Sequence edits to a minibinder against cysteine dioxygenase

The target was cysteine dioxygenase from Dermacoccus, or possibly one domain of it.

Target sequence: MNRHPQPDTAADAPGITSFTDEQLMRVARLFASDESLAAHLDDLPDGGERRRVELASTPHLQMWAISWPAGSTSEWHDHGRATGAFVVVKGALREKRWVRGTTVSAIVEAGESRTFAGDLVHRTAPVGDAPALSVHAYAPSLVGARMYEVVDGSLVAIAA

Starting minibinder sequence: SGIEWKLRRNEEGDVEILVRAPDEEEVVREVEDELEFDARVLSEVLDPNADLLIKLEVRREGGYTYFRLTFIKQ

Computed backbone of the complex, before any changes:
């Protein structure tokens, strides 16, 4: 358990709030604990696209609640210069990460979370035929994130 | 470990952070530091143009320390 941040955290920097990975995850988990988030799964059409509700939008922190209908998916994408975190609130997400030319896959279940550097390329989708709900946080706010497709075993950036 | 955190809106619509922590000095101090961070960061997030009053209430009961941090719109 890491009870204290590093002594040199940018939290003391003038005019800018900066987040360690641990602080970002903690804030994401805090917002994920809000029981009212479950309402975002109400009236979620089967086979529809994911829905996003903005929880925070400042220059230093951007957060979304995302509802994932069964069968939905994100694109392969990165996060620009932002550190990211997500917490699964209900259901489960399969996260696929692009690592040195291959895909590494893991299931992230309710209550579990992931952090990642901005240059990580990944995609997520709900597991099986069940919907999911997750909270996603980025610090600083997303700028310059790119989307990708896999062509002949290589990532190819597409229009943002 | 053994610390429980929850965010909710109270009946007035104000955001509250509720914490139950084992009543141990080191744990309680860590929660206090984290709530100080939350007070600073979330004031801007919740309403950067509002005149928020931040109230912290602390109660000890049954081997636990309970914290309630409330962000009050004025």
């Amino acid at each position: 358990m890491n009870r204290h941040p590093q002594p040199d955290t940018a939290a003391d920097a003038p005019g800018i709030t900066s987040f360690t990975d641990e602080q970002l995850m903690r804030v994401a988990r805090l917002f994920a604990s809000d029981e009212s988030l479950a309402a975002h799964l109400d009236d979620l059409p089967d086979g529809g696209e994911r829905r996003r509700v903005e929880l925070a939008s400042t220059p230093h922190l951007q957060m979304w609640a995302i509802s994932w209908p069964a069968g939905s998916t994100s694109e392969w994408h990165d996060h620009g210069r932002a550190t990211g975190a997500f917490v699964v609130v209900k259901g489960a997400l399969r996260e696929k990460r692009w690592v040195r030319g291959t895909t590494v896959s893991a299931i992230v279940e309710a209550g579990e979370s992931r952090t990642f550097a901005g240059d990580l390329v990944h995609r997520t989708a709900p597991v099986g035929d069940a919907p999911a709900l997750s909270v996603h946080a980025y610090a600083p706010s997303l700028v310059g994130a790119r989307m990708y497709e896999v062509v002949d075993g290589s990532l190819v950036a597409i229009a943002a | 470990s053994g610390i429980e955190w929850k965010l909710r809106r109270n009946e007035e619509g104000d955001v509250e952070i509720l914490v139950r922590a084992p009543d141990e000095e080191e744990v309680v101090r860590e929660v206090e530091d984290e709530l100080e961070f939350d007070a600073r960061v979330l004031s801007e997030v919740l309403d950067p143009n509002a005149d928020l009053l931040i109230k912290l209430e602390v109660r000890r009961e049954g081997g636990y320390t309970y914290f309630r941090l409330t962000f009050i719109k004025q």

All structures and binding outcomes described here were estimated by computation, and none was measured.

(1) The first variant carried D51E, at a binder loop position that had no stable contact with the target. Computed binding went up, and the variant became the parent, the design to which further edits were applied. E51 made no stable contact either, but the binder shifted: its F37 gained target I16, R26 and V27, while its W5 lost target L30. The broader packing of F37 may account for the gain, although the contacts do not explain how the loop edit brought it about.

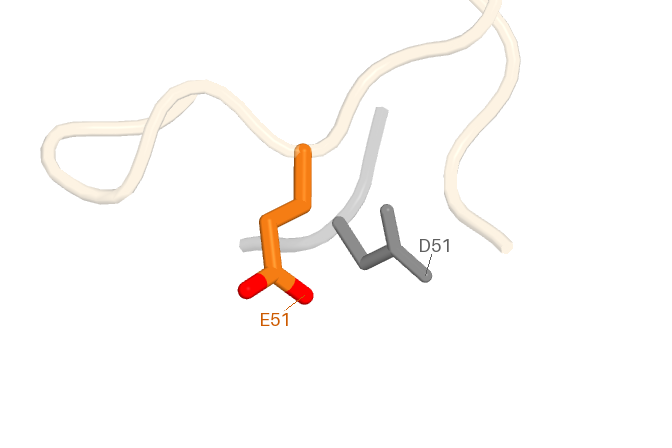
Close-up of D51E, with the old side chain gray and the new one orange; target residues, otherwise blue, are too distant to appear. Only one of the repeated predictions is pictured each time, with dashes for its possible hydrogen bonds; only those that persist from model to model count as bonds in the text.

(2) F37H and E44K were made together in the binder's first helix. F37 had lain against target I16, F19, Q23, R26 and V27, whereas E44 only grazed target G15, I16 and T58. Computed binding went down, and the parent was kept. In an altered pose, H37 retained only target Q23, and K44 met target T17 and H60. Reduced nonpolar packing may have contributed, but the effects of the two edits could not be separated.

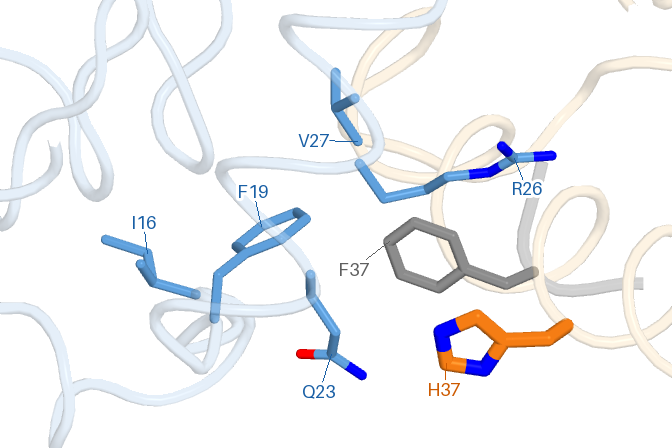
The F37H edit beside target I16, F19, Q23, R26 and V27.

(3) W5S and L7Y changed the binder's first strand. W5 had rested on target R26, and L7 had touched target F31 while forming a backbone hydrogen bond to target S33. The pair sent computed binding sharply down. S5 had no lasting contact, and Y7 kept the hydrogen bond and met target L30, F31 and D34 as the binder moved. Either the loss of the broad indole ring or the need to accommodate tyrosine could have been responsible.

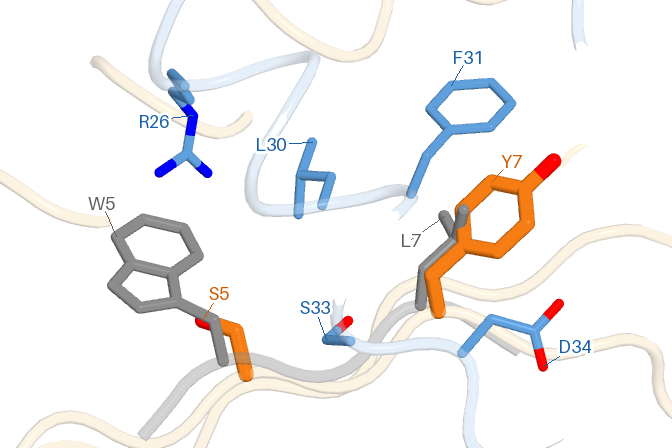
L7Y and W5S, shown with target R26, L30, F31, S33 and D34.

(4) L7A, made alone, shortened the binder leucine that sat against target F31. Computed binding fell steeply, and the variant could not be placed reliably on the target. No new contacts could therefore be assigned, but the result suggested that a methyl group was too small to replace leucine on this nonpolar surface.

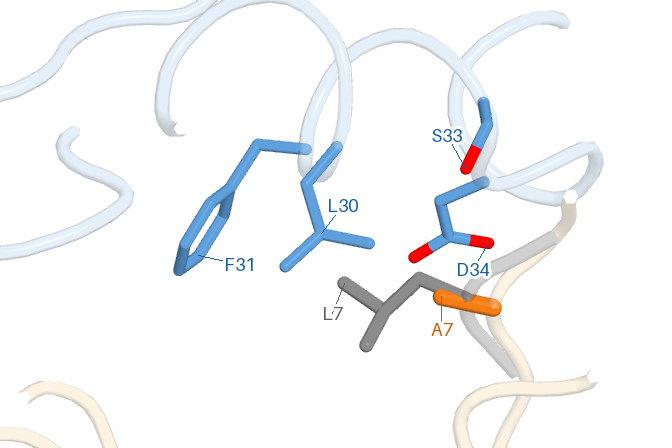
L7A superimposed on the parent's pose, with target L30, F31, S33 and D34.

(5) The next variant combined F37Y and D38V in the binder helix. F37 had covered the patch around target F19 and Q23, and D38 had formed a salt bridge with target R26 and touched target L30. Computed binding went far down. Y37 kept target I16, F19 and Q23, V38 kept only L30, and binder W5 also parted from R26. The withdrawal of several side chains from that arginine was a plausible cause, though not one attributable to either edit alone.

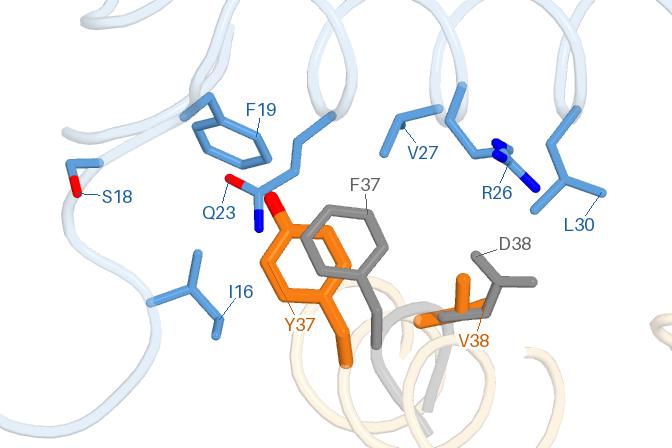
F37Y and D38V among target I16, S18, F19, Q23, R26, V27 and L30.

(6) F37V placed a small branched side chain where the binder's ring had contacted target I16, F19, Q23, R26 and V27. A large drop in computed binding followed. V37 had no consistent partner, and the binder settled differently, with its E44 on target T17 and its V45 on target L61. This rearrangement apparently failed to compensate for the lost packing, and valine's low helix propensity may have added to the cost.

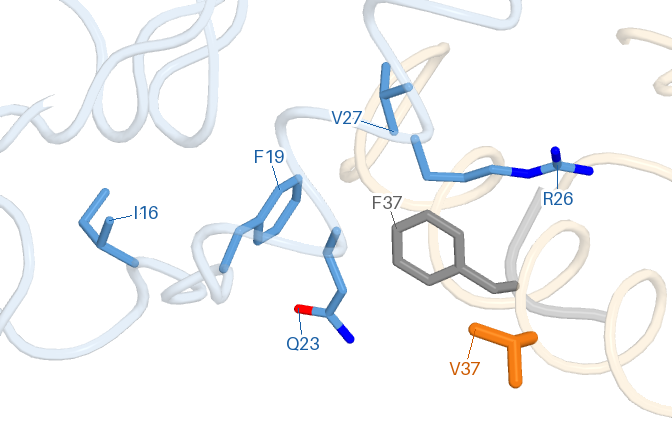
F37V with target I16, F19, Q23, R26 and V27.

(7) L7H put an imidazole ring at the binder strand position next to target F31 and S33. Computed binding went down markedly, and no dependable pose emerged. Histidine is flatter and more polar than leucine, so it probably made a poor partner for the target's hydrophobic side chains, despite offering more bulk than alanine.

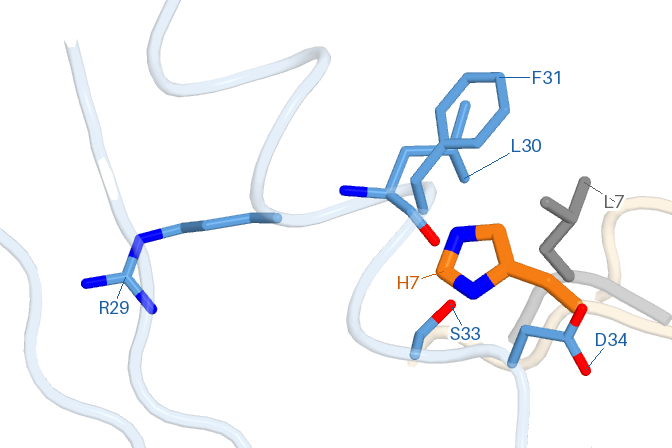
L7H laid onto the parent's pose, near target R29, L30, F31, S33 and D34.

(8) W5Y was paired with L42G. In the parent, strand residue W5 leaned on target R26 and helix residue L42 on target F31. Computed binding was much lower in this variant. Y5 still reached R26 and added target L30, whereas G42 made no stable contact. Glycine both removes a nonpolar side chain and tends to destabilize helices, making it a reasonable suspect, but it was not tested separately.

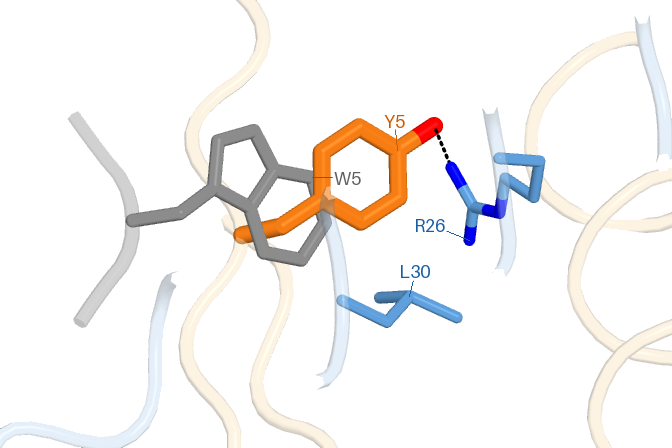
The W5Y edit next to target R26 and L30.

(9) I17E introduced a carboxylate into the binder's second strand, where isoleucine had contacted target L30. Computed binding dropped heavily, and the binder's placement became uncertain. A likely reason was the cost of taking a charged group out of water and setting it against a leucine that could offer no polar partner.

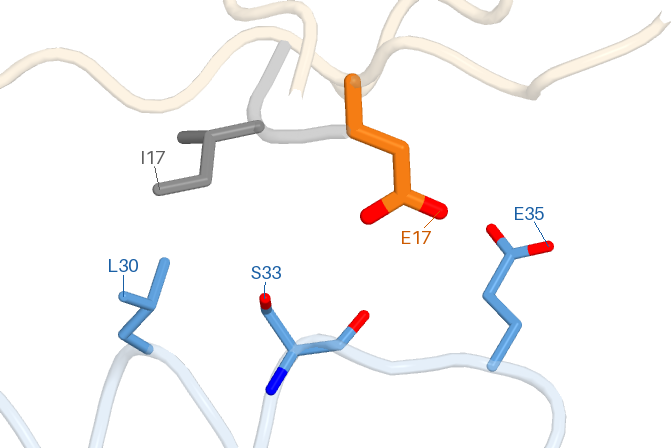
I17E overlaid on the parent's pose, with target L30, S33 and E35.

(10) L7Q and I17W altered two binder strands at once, replacing the leucine beside target F31 and S33 and the isoleucine beside target L30. Computed binding again went far down, leaving no trustworthy model of the complex. Added polarity at position 7, added bulk at position 17, or both may have disrupted the fit around these adjacent target residues.

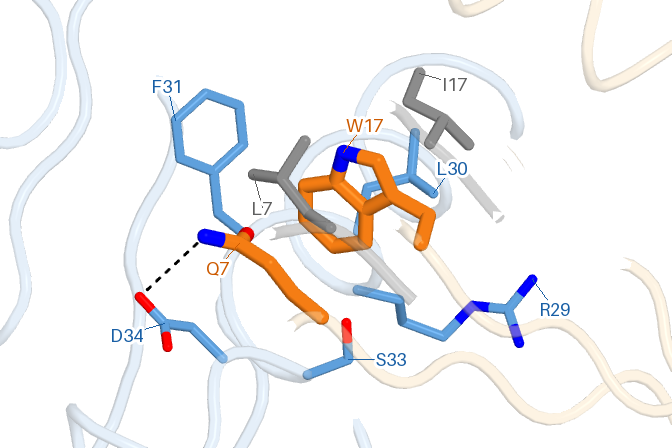
L7Q and I17W, shown with target R29, L30, F31, S33 and D34.

(11) I17Y, as a single edit, put an aromatic ring in place of the binder isoleucine touching target L30. The loss in computed binding was large. Y17 still met L30, and binder V45 gained target F31, but binder D38 lost L30 and binder F37 lost target R26 and V27. The larger side chain seemed to preserve its own contact at the expense of the neighbouring helix.

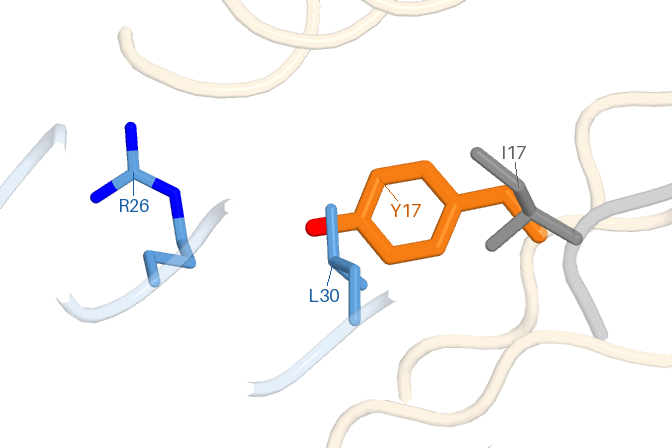
I17Y beside target R26 and L30.

(12) F37K substituted a flexible, charged side chain for the binder ring that spanned target I16, F19, Q23, R26 and V27. Computed binding was essentially unchanged, and the parent was retained. K37 held no stable contact, but in a shifted pose binder V41 reached target Q23, binder V45 reached target V27, and binder E44 formed a hydrogen bond with target T17. These gains may have offset the packing lost here and elsewhere along the helix. The ring was thus not indispensable, although the contacts do not fully explain why lysine was tolerated and valine was not.

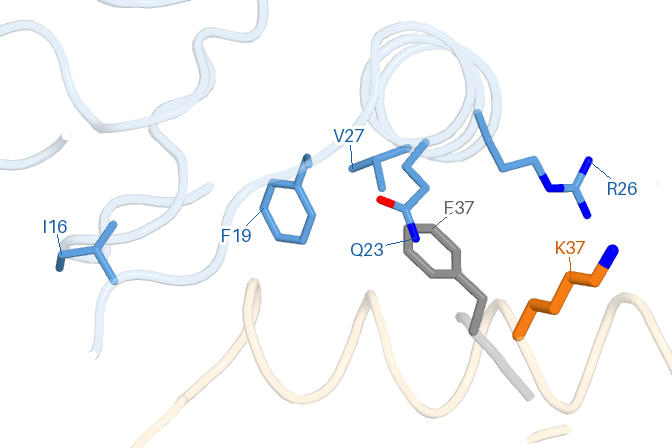
F37K among target I16, F19, Q23, R26 and V27.

(13) R40I and L52Y were introduced together. Binder R40, in the helix, had lain against target I16, while L52, in the third strand, had no lasting target contact. Computed binding went up, and this variant became the parent, carrying both edits along with D51E. I40 stayed on I16, Y52 remained without a partner, and binder L42 and V45 gained target L30 and F31, respectively. Isoleucine may have suited the nonpolar I16 better than arginine did, but an indirect contribution from Y52 could not be excluded.

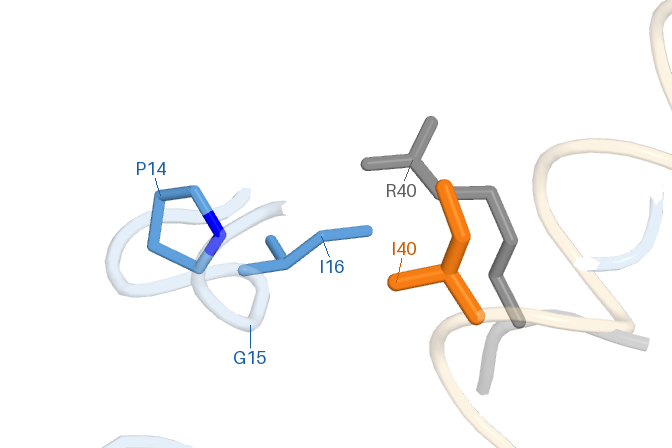
The R40I edit with target P14, G15 and I16.

(14) E44F replaced the binder helix glutamate that rested against G15 in a target loop. Computed binding went down relative to the new parent. F44 touched both P14 and G15 of the target, so the added contact did not explain the result. Possibly this site was too exposed to bury a phenyl ring and better suited a well-solvated side chain.

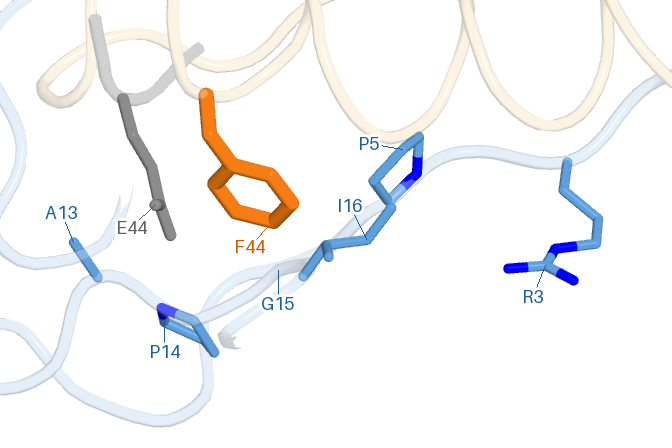
E44F near target R3, P5, A13, P14, G15 and I16.

(15) D38I exchanged the binder aspartate that paired with target R26 and touched target L30 for an aliphatic residue. Computed binding held roughly steady, and the edit was not adopted. I38 lay against both target residues, while the pose moved and binder F37, L42 and V45 lost target R26, L30 and F31, respectively. Nonpolar packing apparently could substitute for the salt bridge, which argued against loss of charge as the sole explanation for the fifth variant.

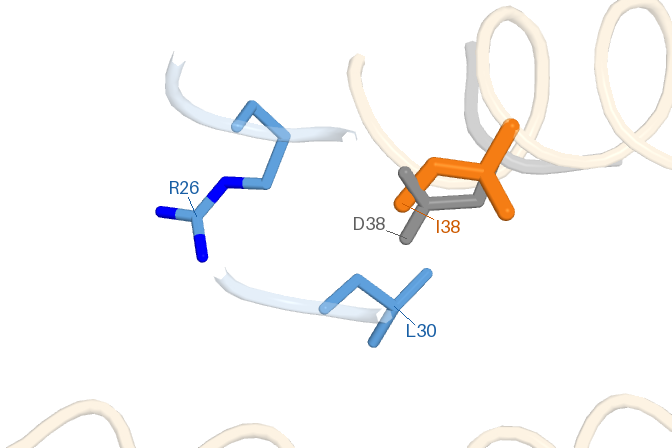
D38I next to target R26 and L30.

(16) I40G was combined with Y64F. Binder I40 had contacted target I16, and Y64, in the fourth strand, had no stable target contact. There was little change in computed binding, so the parent stood. G40 only brushed I16, F64 found no partner, and binder V45 lost target F31. Unless Y64F compensated, a large side chain at position 40 was unnecessary, which cautioned against crediting the thirteenth variant's gain to isoleucine packing.

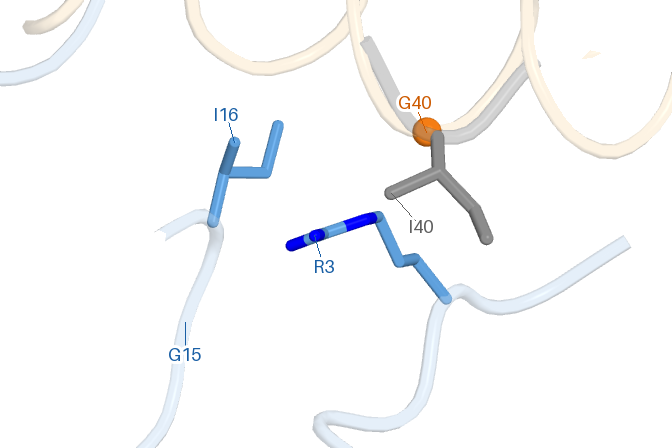
The I40G edit with target R3, G15 and I16.

(17) L7N placed a small amide where the parent's leucine touched target L30, F31 and D34 and made its backbone hydrogen bond to target S33. Computed binding went down sharply. N7 lay against target L30 and S33, forming hydrogen bonds to S33 and the L30 backbone, but it did not reach F31, and binder K6 lost its salt bridge to target E35. The new polar bonds seemed unable to repay these losses, consistent with a preference for leucine's nonpolar shape.

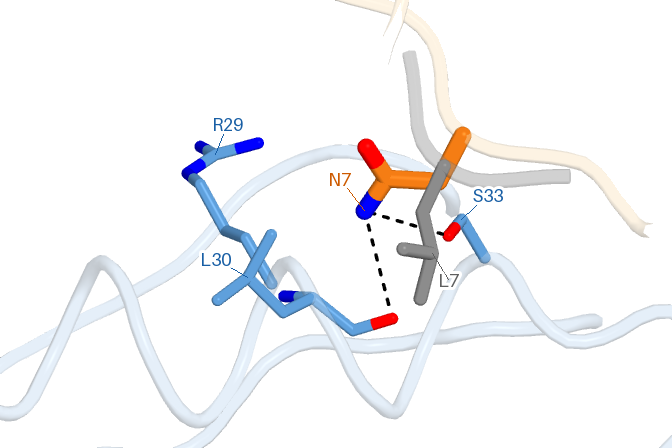
L7N with the parent laid onto the variant's pose, showing target R29, L30 and S33.

(18) E36A removed a charge from a binder helix position that had no persistent contact with the target. Computed binding stayed about level, and the edit was not kept. A36 likewise had no partner, and binder V45 lost target F31. The side chain at position 36 probably contributed little to the interface.

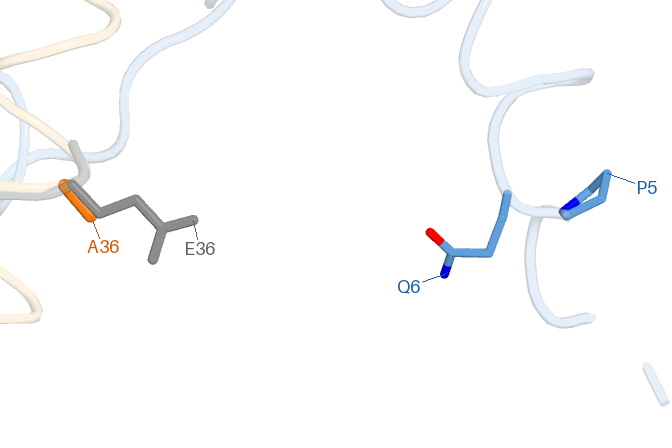
E36A shown with target P5 and Q6.

The best design overall was the thirteenth variant, which carried D51E, R40I and L52Y. Its computed binding was far above that of the starting design, and its interface was predicted with confidence.

Final sequence: SGIEWKLRRNEEGDVEILVRAPDEEEVVREVEDELEFDAIVLSEVLDPNAEYLIKLEVRREGGYTYFRLTFIKQ

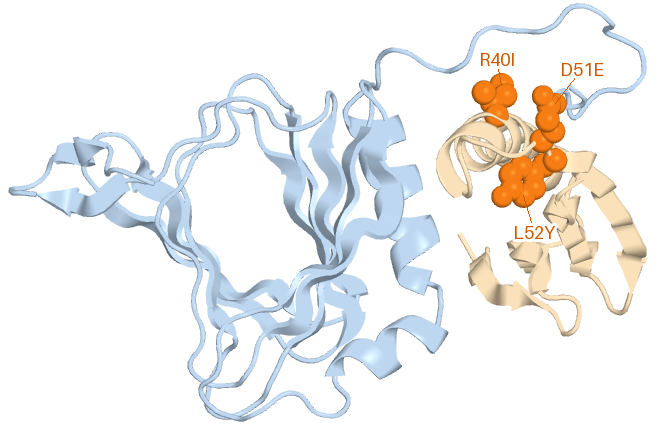
The whole final complex, with the target pale blue, the binder pale orange and the side chains that differ from the start as orange spheres.

Taken together, the predictions favored a binder that covered target L30 and F31 with medium-sized aliphatic side chains. Binder L7 and I17 were the clearest cases, since every variant that replaced either, whether with a smaller, polar, charged or aromatic residue, lost much of its computed binding. Binder L42 shared this surface, although it was changed only in a paired edit. Around that centre, binder W5, E34 and D38 met target R26, binder K6 paired with target E35, and binder V41 and V45 extended the nonpolar face to target F19, V27, F31 and A56.

Along the binder helix, the predictions favored keeping phenylalanine at position 37, across target I16, F19, Q23, R26 and V27, although lysine did about as well in a different pose. Position 38 accepted either a salt-bridging aspartate or a nonpolar isoleucine, and positions 36 and 40 appeared permissive. Binder E51 and the pair I40 and Y52 were worth retaining, even though only I40 contacted the target. The changes to avoid were replacement of L7 or I17, valine at position 37, phenylalanine at position 44 and, less certainly, the removal of side-chain bulk at positions 5 and 42.